Antibody Fv variants against 2-amino-4-hydroxy-6-hydroxymethyldihydropteridine pyrophosphokinase

The target was 2-amino-4-hydroxy-6-hydroxymethyldihydropteridine pyrophosphokinase from Bacteroides graminisolvens.

Target sequence: MNTCIICLGSNDGREQNLQLARERLTEIYPSVRFSEAYLTAAEGLQNPSPFLNQVAVVHTRQTAHEVRATLKELEREAGRLPAHKQLEVIKLDADLLQFNDRVLKPADMQRSYVQRGMAQVMTNE

Starting Fv: VH: QITLKESGPTLVKPTQTLTLTCTFSGFSLSDENQVVSWIRQPPGKALEWLASILNNDKKGYNPSLKSRLTVTKDTSKNQVVLTMTNMDPVDTATYYCARHELDDLGYWGQGTLVTVSS VL: DIQMTQSPSSLSTSVGDRVTITCRASQDIEDDLAWYQQKPGKAPKLLIYDASSLESGVASRFSGSGSGTDFTFTISSLQPEDVATYFCQQDWAKVPTFGQGTKLEIK

Folding the sequences together gives this model.
């Protein structure tokens, strides 16, 4: 079984799209646990809409590639288009940050809301 | 059936302002998640993104050209308009409008060649 | 902006041959890469999106692979109608950028 740390984020339809993501991840990964959601300010963007962020932990037999493919499909289900980046509109980001001991996105792992969320989902151990 | 067509002048003098209109059918910019983009291609060179507009009037511009570009829409006419100021011979290109959707970027206009010369 | 570098710039080969074109991004773009075919005087046609996903209605002889910075586009068996310029595009960043293209010809 592989342990995956996932970060969800949205600045457009925030509550609705994170709810969709939680529901779909629960259907796909029965082991999933979620942190609280955290509202953060947009940084470095012309679009001032704040982000709603949430950390998830899943256990799966999938490879990292298969998990990323699943997350990409989830982004599409939320209505994400490549062109939305040109407009700084993020309906859903679903990022695989860590796979087992391998950190895939070290800069993202350093963010306070990620660290806070991980603490919440890992406390049952 | 989705179609897009670019219209406007084919010859512009240096310093003049170019106005191009994209007229489309088979969708409406009042529909959720509809994005129309302007993209140009200088002869024999790579495509270059210019601007995009979303159904809620959010806009994106290529930063290298942002001071010269304006994109607007008229939803009732199914039109998106690109204005580009201070034209120069290096701006000679074929100009395309294109439509985005969930599963592809596959609807392009035929393009219109705009030549900038004195 | 993210620079997209294609190789080779041109290629001449025979009908039935396997064609391979590469695209390198100046930074990690995950799998946010598309491949287009453009015939002279025509608009680009999308063939591959998300590095490896075949666009609807596109022949199965076309394929793509790769992630991160190195991507490959393949035609498994070249047909006469495949004579065109092929180019990649990243849509990872706010500003999408395109490769300069690979001109494909038949010997």

All structures and binding outcomes described here were computed rather than measured.

Predicted affinity for the target fell after the first swaps, H:S52N/L:E30D (H: and L: mark the binder's sequentially numbered heavy and light chains; target residues have no prefix). H:S52 had hydrogen-bonded to Q86, and L:E30 had formed a salt bridge with K105. Neither replacement could be placed reliably, so the cause of the loss remained unclear. The starting Fv stayed the running best.

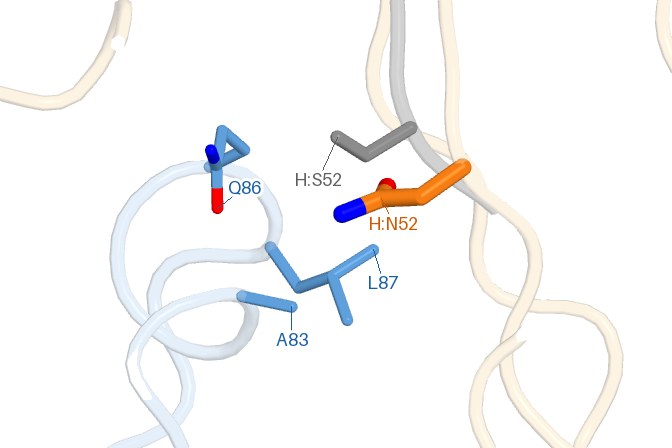
H:S52N is shown with target A83, Q86 and L87, the old side chain in gray, the new in orange and the target's residues in blue. Dashes in these pictures mark polar contacts in a single prediction; the text goes by what most predictions agree on, which may be fewer bonds.

Given H:K58R/L:D91T, binding was expected to improve. H:K58 had only grazed the target, whereas arginine hydrogen-bonded to N47 and lay against N47 and L87, plausibly helped by its broad guanidinium group. L:T91 kept the aspartate's contact with P82 while removing a charge beside that nonpolar ring. Either swap could have supplied the gain, and both entered the running best.

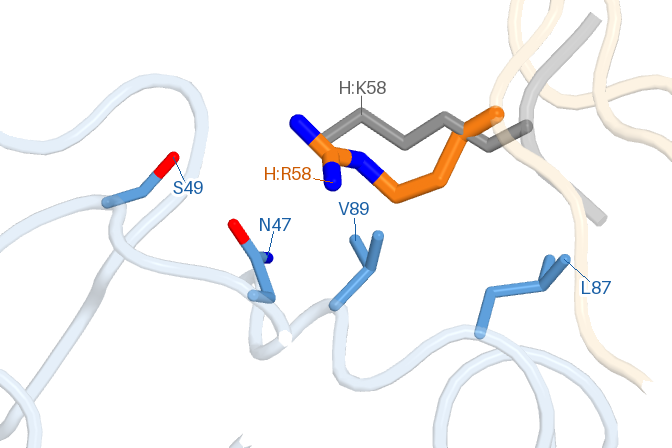
H:K58R is shown with target N47, S49, L87 and V89.

For L:W92Y, the computed verdict was neutral. This CDR-L3 residue bonded to K85 through its backbone, which tyrosine did too. A hydrogen bond from framework H:K66 to Q46 disappeared at no evident cost. The running best kept tryptophan.

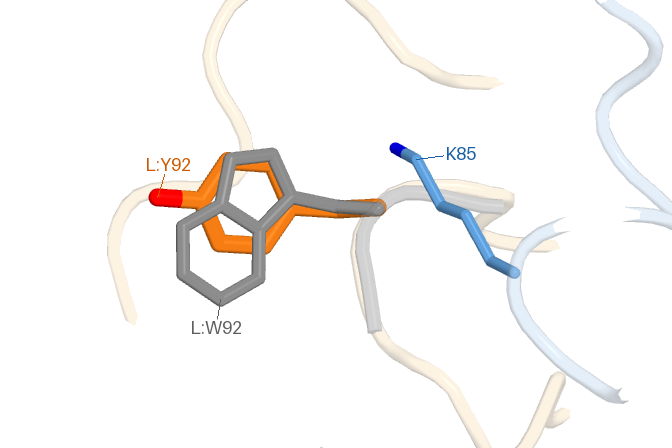
L:W92Y is shown with target K85.

The design with H:D103A was predicted to stabilize binding. The CDR-H3 aspartate had skimmed R76 and P82 without forming a salt bridge. Alanine stayed loosely against P82, and H:N33 gained a hydrogen bond to the backbone of G79. An unpaired carboxylate is costly to withdraw from water, which may explain why removing it helped in this setting. The swap was carried forward.

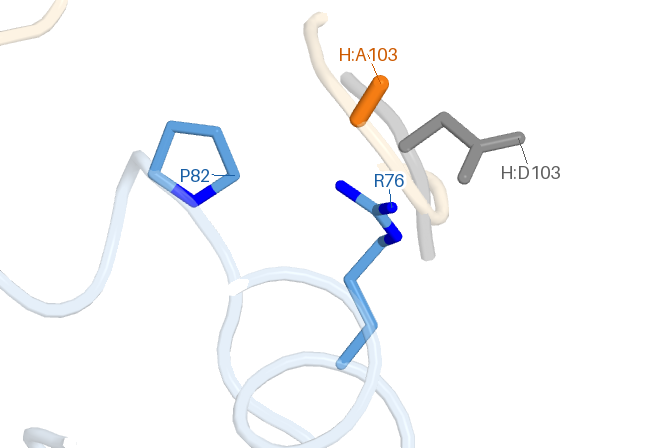
H:D103A is shown with target R76 and P82.

Modelled affinity dropped after L:A93L. Both residues made only marginal contact with K85, and L:T91 even gained a backbone hydrogen bond to it, so the contacts did not explain the loss. The larger side chain may have fitted CDR-L3 poorly. Alanine was retained.

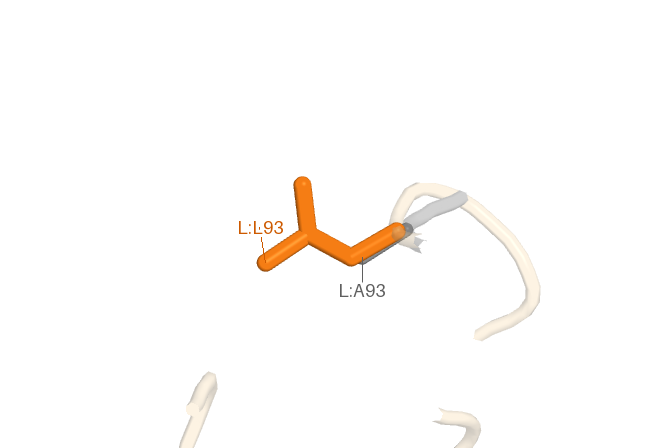
L:A93L is shown with no target residue near enough to draw.

With L:K94D, weaker binding was expected. The CDR-L3 lysine had rested against K85, Q86 and E88 and formed a salt bridge with E88. Aspartate merely brushed K85 and Q86. Shortening the side chain and reversing its charge near a glutamate probably accounted for the loss, and the running best kept lysine.

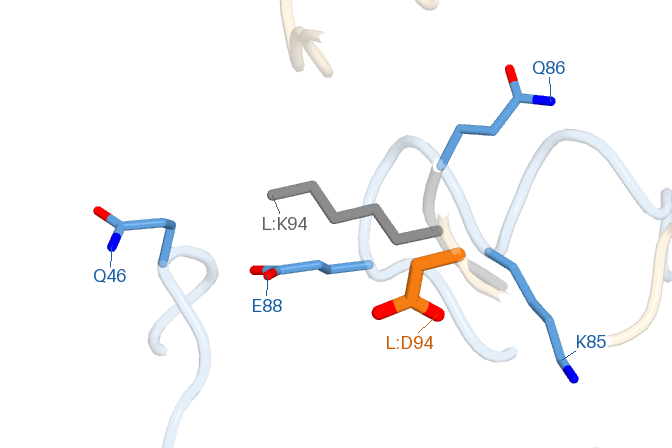
L:K94D is shown with target Q46, K85, Q86 and E88.

H:E101T came out as a predicted gain. The CDR-H3 glutamate had lightly touched L81, and threonine did little more with L81 and P82. However, H:N33 and H:L102 both gained packing against L81, suggesting that a smaller, uncharged residue let the surrounding loops settle. The design became the running best despite losing the salt bridge between L:E30 and K105.

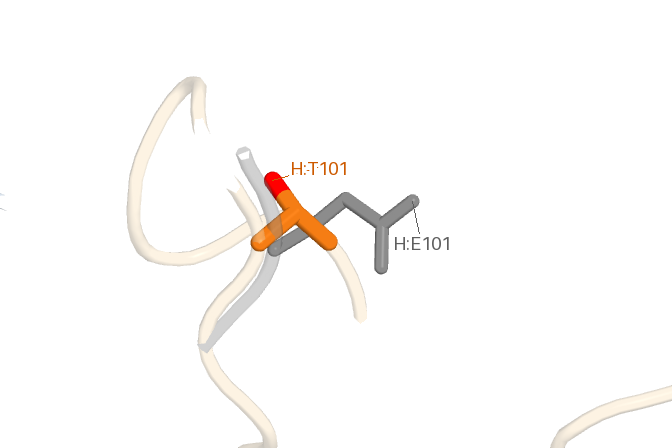
H:E101T is shown with no target residue close enough to include.

The design with H:R58I/H:D104G was predicted to destabilize binding greatly. In CDR-H2, isoleucine kept the arginine's contacts with L87 and V89 but lost the hydrogen bond and packing with N47. In CDR-H3, glycine gave up the aspartate's contact with P82. Elsewhere, H:N33 lost its bonds to G79 and H84, L:E30 replaced L:D32 as a partner for K72, and new contacts formed at Q46. This design alone could not separate the two swaps, and neither was kept.

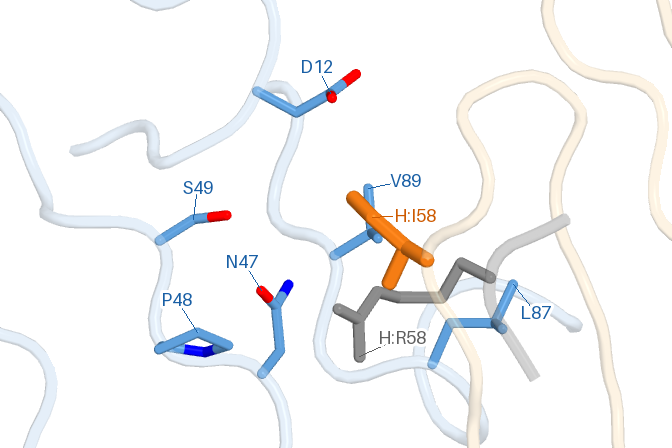
H:R58I is shown with target D12, N47, P48, S49, L87 and V89.

Predicted affinity rose sharply after H:H100A/H:A103D. H:H100 had packed against A83, while alanine only grazed L81 and A83. H:A103 had made no lasting contact, but the restored aspartate now formed a salt bridge with R76. The backbone of H:L102 also bonded to R76, and H:V35 and H:N33 gained packing with L81 and K91 respectively, although some contacts with L87, V89 and P82 were lost.

Aspartate at this position had been unfavorable while histidine was present, so removing that bulk, perhaps aided by the earlier H:E101T, may have let CDR-H3 bring the charge within reach of R76. Both swaps entered the running best, their separate contributions unknown.

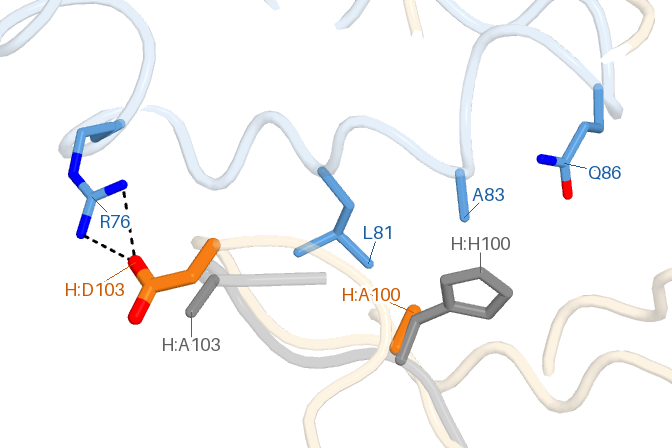
H:H100A/H:A103D is shown with target R76, L81, A83 and Q86.

Given L:T91Y, binding was expected to stay about the same. Threonine and tyrosine both packed against P82, suggesting that the site had room for a ring but gained nothing from it. Threonine stayed.

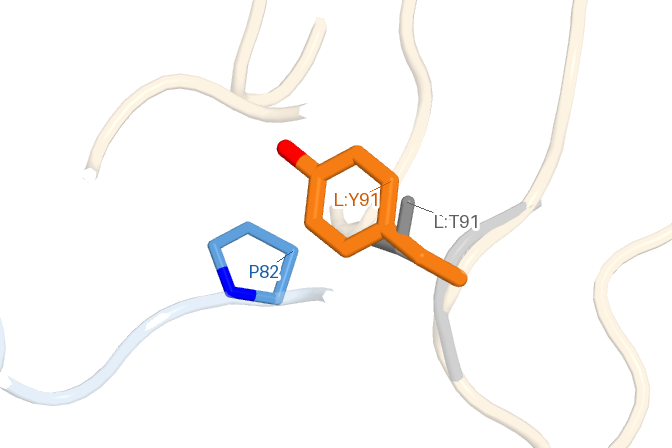
L:T91Y is shown with target P82.

For H:D104G alone, the computed verdict was neutral. The aspartate by now only skimmed P82, as did glycine, and H:V35 lost contact with A83 without apparent penalty. This pointed to H:R58I as the likelier cause of the earlier paired loss, although CDR-H3 had changed since then. The running best was unaltered.

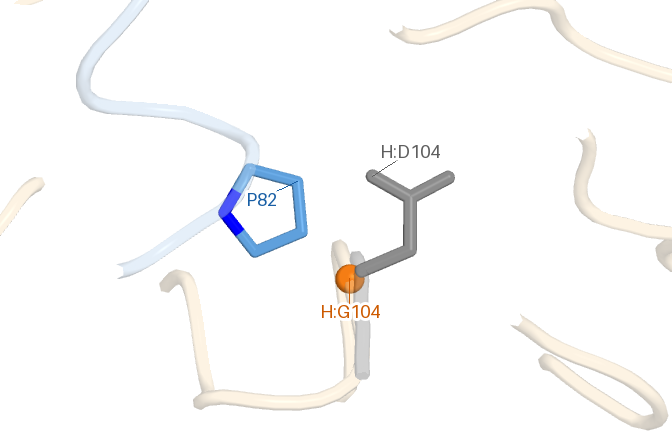
H:D104G is shown with target P82.

The design with H:R58I/L:A93L was modelled as strongly destabilizing for binding. Isoleucine lay against L87 and V89 but again lost N47, while leucine remained at the fringe of K85. H:N33 lost its contacts with L81, H84 and K91, and gains at H:L54 and L:T91 did not compensate. The drop exceeded that seen earlier with L:A93L alone, suggesting that both swaps hurt. Neither was kept.

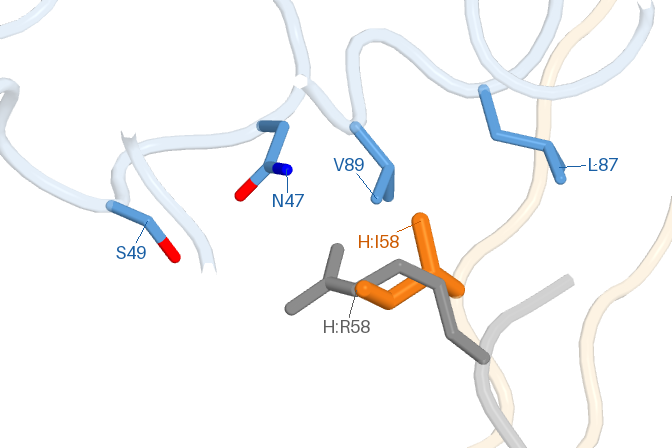
H:R58I is shown with target N47, S49, L87 and V89.

Computed affinity fell steeply after H:A100L/H:D103V. Leucine packed more fully against L81 and A83 than alanine had, while valine replaced the salt bridge to R76 with a backbone hydrogen bond. H:N33 rearranged, losing G79 and L81, bonding to K91 and reaching H84 through its backbone instead. The lost charge pair, renewed bulk in CDR-H3, or both could have been responsible. The running best stood.

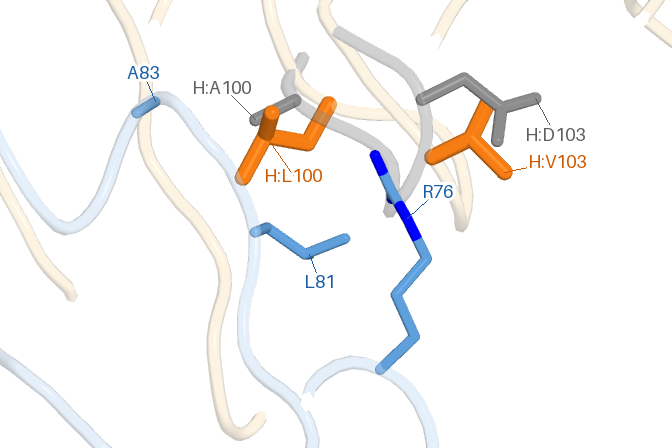
H:A100L/H:D103V is shown with target R76, L81 and A83.

With H:R58L/L:A93V, much weaker binding was expected. Leucine could not reproduce the arginine's hydrogen bond and made only glancing contact with N47, L87 and V89, though H:L54 regained packing with L87. Valine, like alanine, scarcely reached K85. The result fitted a preference for arginine near N47 and a small residue in CDR-L3, but isolated neither. Both swaps were dropped.

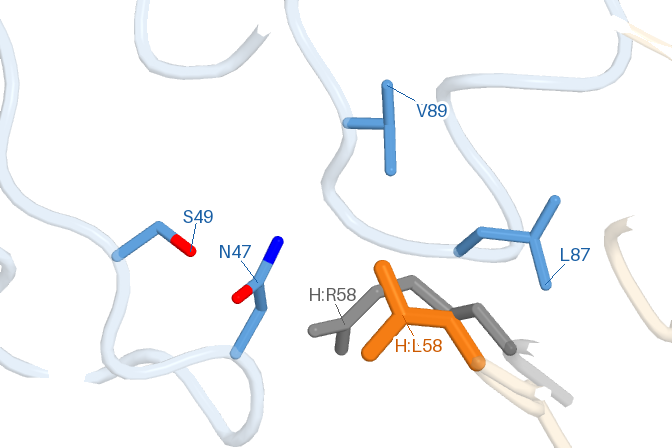
H:R58L is shown with target N47, S49, L87 and V89.

The best design overall carried H:K58R/H:H100A/H:E101T/L:D91T, with H:D103 back to its starting identity. It was predicted to bind far better than the start, and its interface was modelled with confidence.

Final Fv: VH: QITLKESGPTLVKPTQTLTLTCTFSGFSLSDENQVVSWIRQPPGKALEWLASILNNDRKGYNPSLKSRLTVTKDTSKNQVVLTMTNMDPVDTATYYCARATLDDLGYWGQGTLVTVSS VL: DIQMTQSPSSLSTSVGDRVTITCRASQDIEDDLAWYQQKPGKAPKLLIYDASSLESGVASRFSGSGSGTDFTFTISSLQPEDVATYFCQQTWAKVPTFGQGTKLEIK

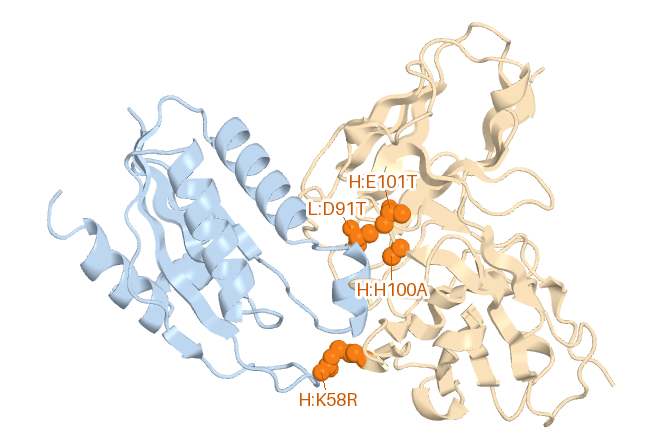
The whole final complex is shown with the target in pale blue, the binder in pale orange and the side chains that differ from the start as orange spheres.

The predictions favored charges with definite partners. In the final model, acidic L:D31, L:D32 and L:D50 paired with K72, H:D103 with R76, and basic L:K94 with E88. L:E30 again reached K105, though that bridge appeared dispensable. Polar groups supplied hydrogen bonds from H:R58 to N47, from H:W49 and H:S52 to Q86, and from H:N33 to G79 and H84. Nonpolar H:V35 and H:L102 together covered L81, A83 and L87. Many of these positions were never varied, so their roles rested on modelled contacts alone.

Around those anchors, the predictions favored small, uncharged residues: H:A100 in combination with H:D103, along with H:T101 and L:A93. Tyrosine was tolerated in place of L:T91 or L:W92, and glycine in place of H:D104. The changes they argued against were reversing the charge of L:K94, enlarging L:A93 and, on the evidence of paired swaps only, giving H:R58 an aliphatic replacement or introducing H:S52N/L:E30D or H:A100L/H:D103V.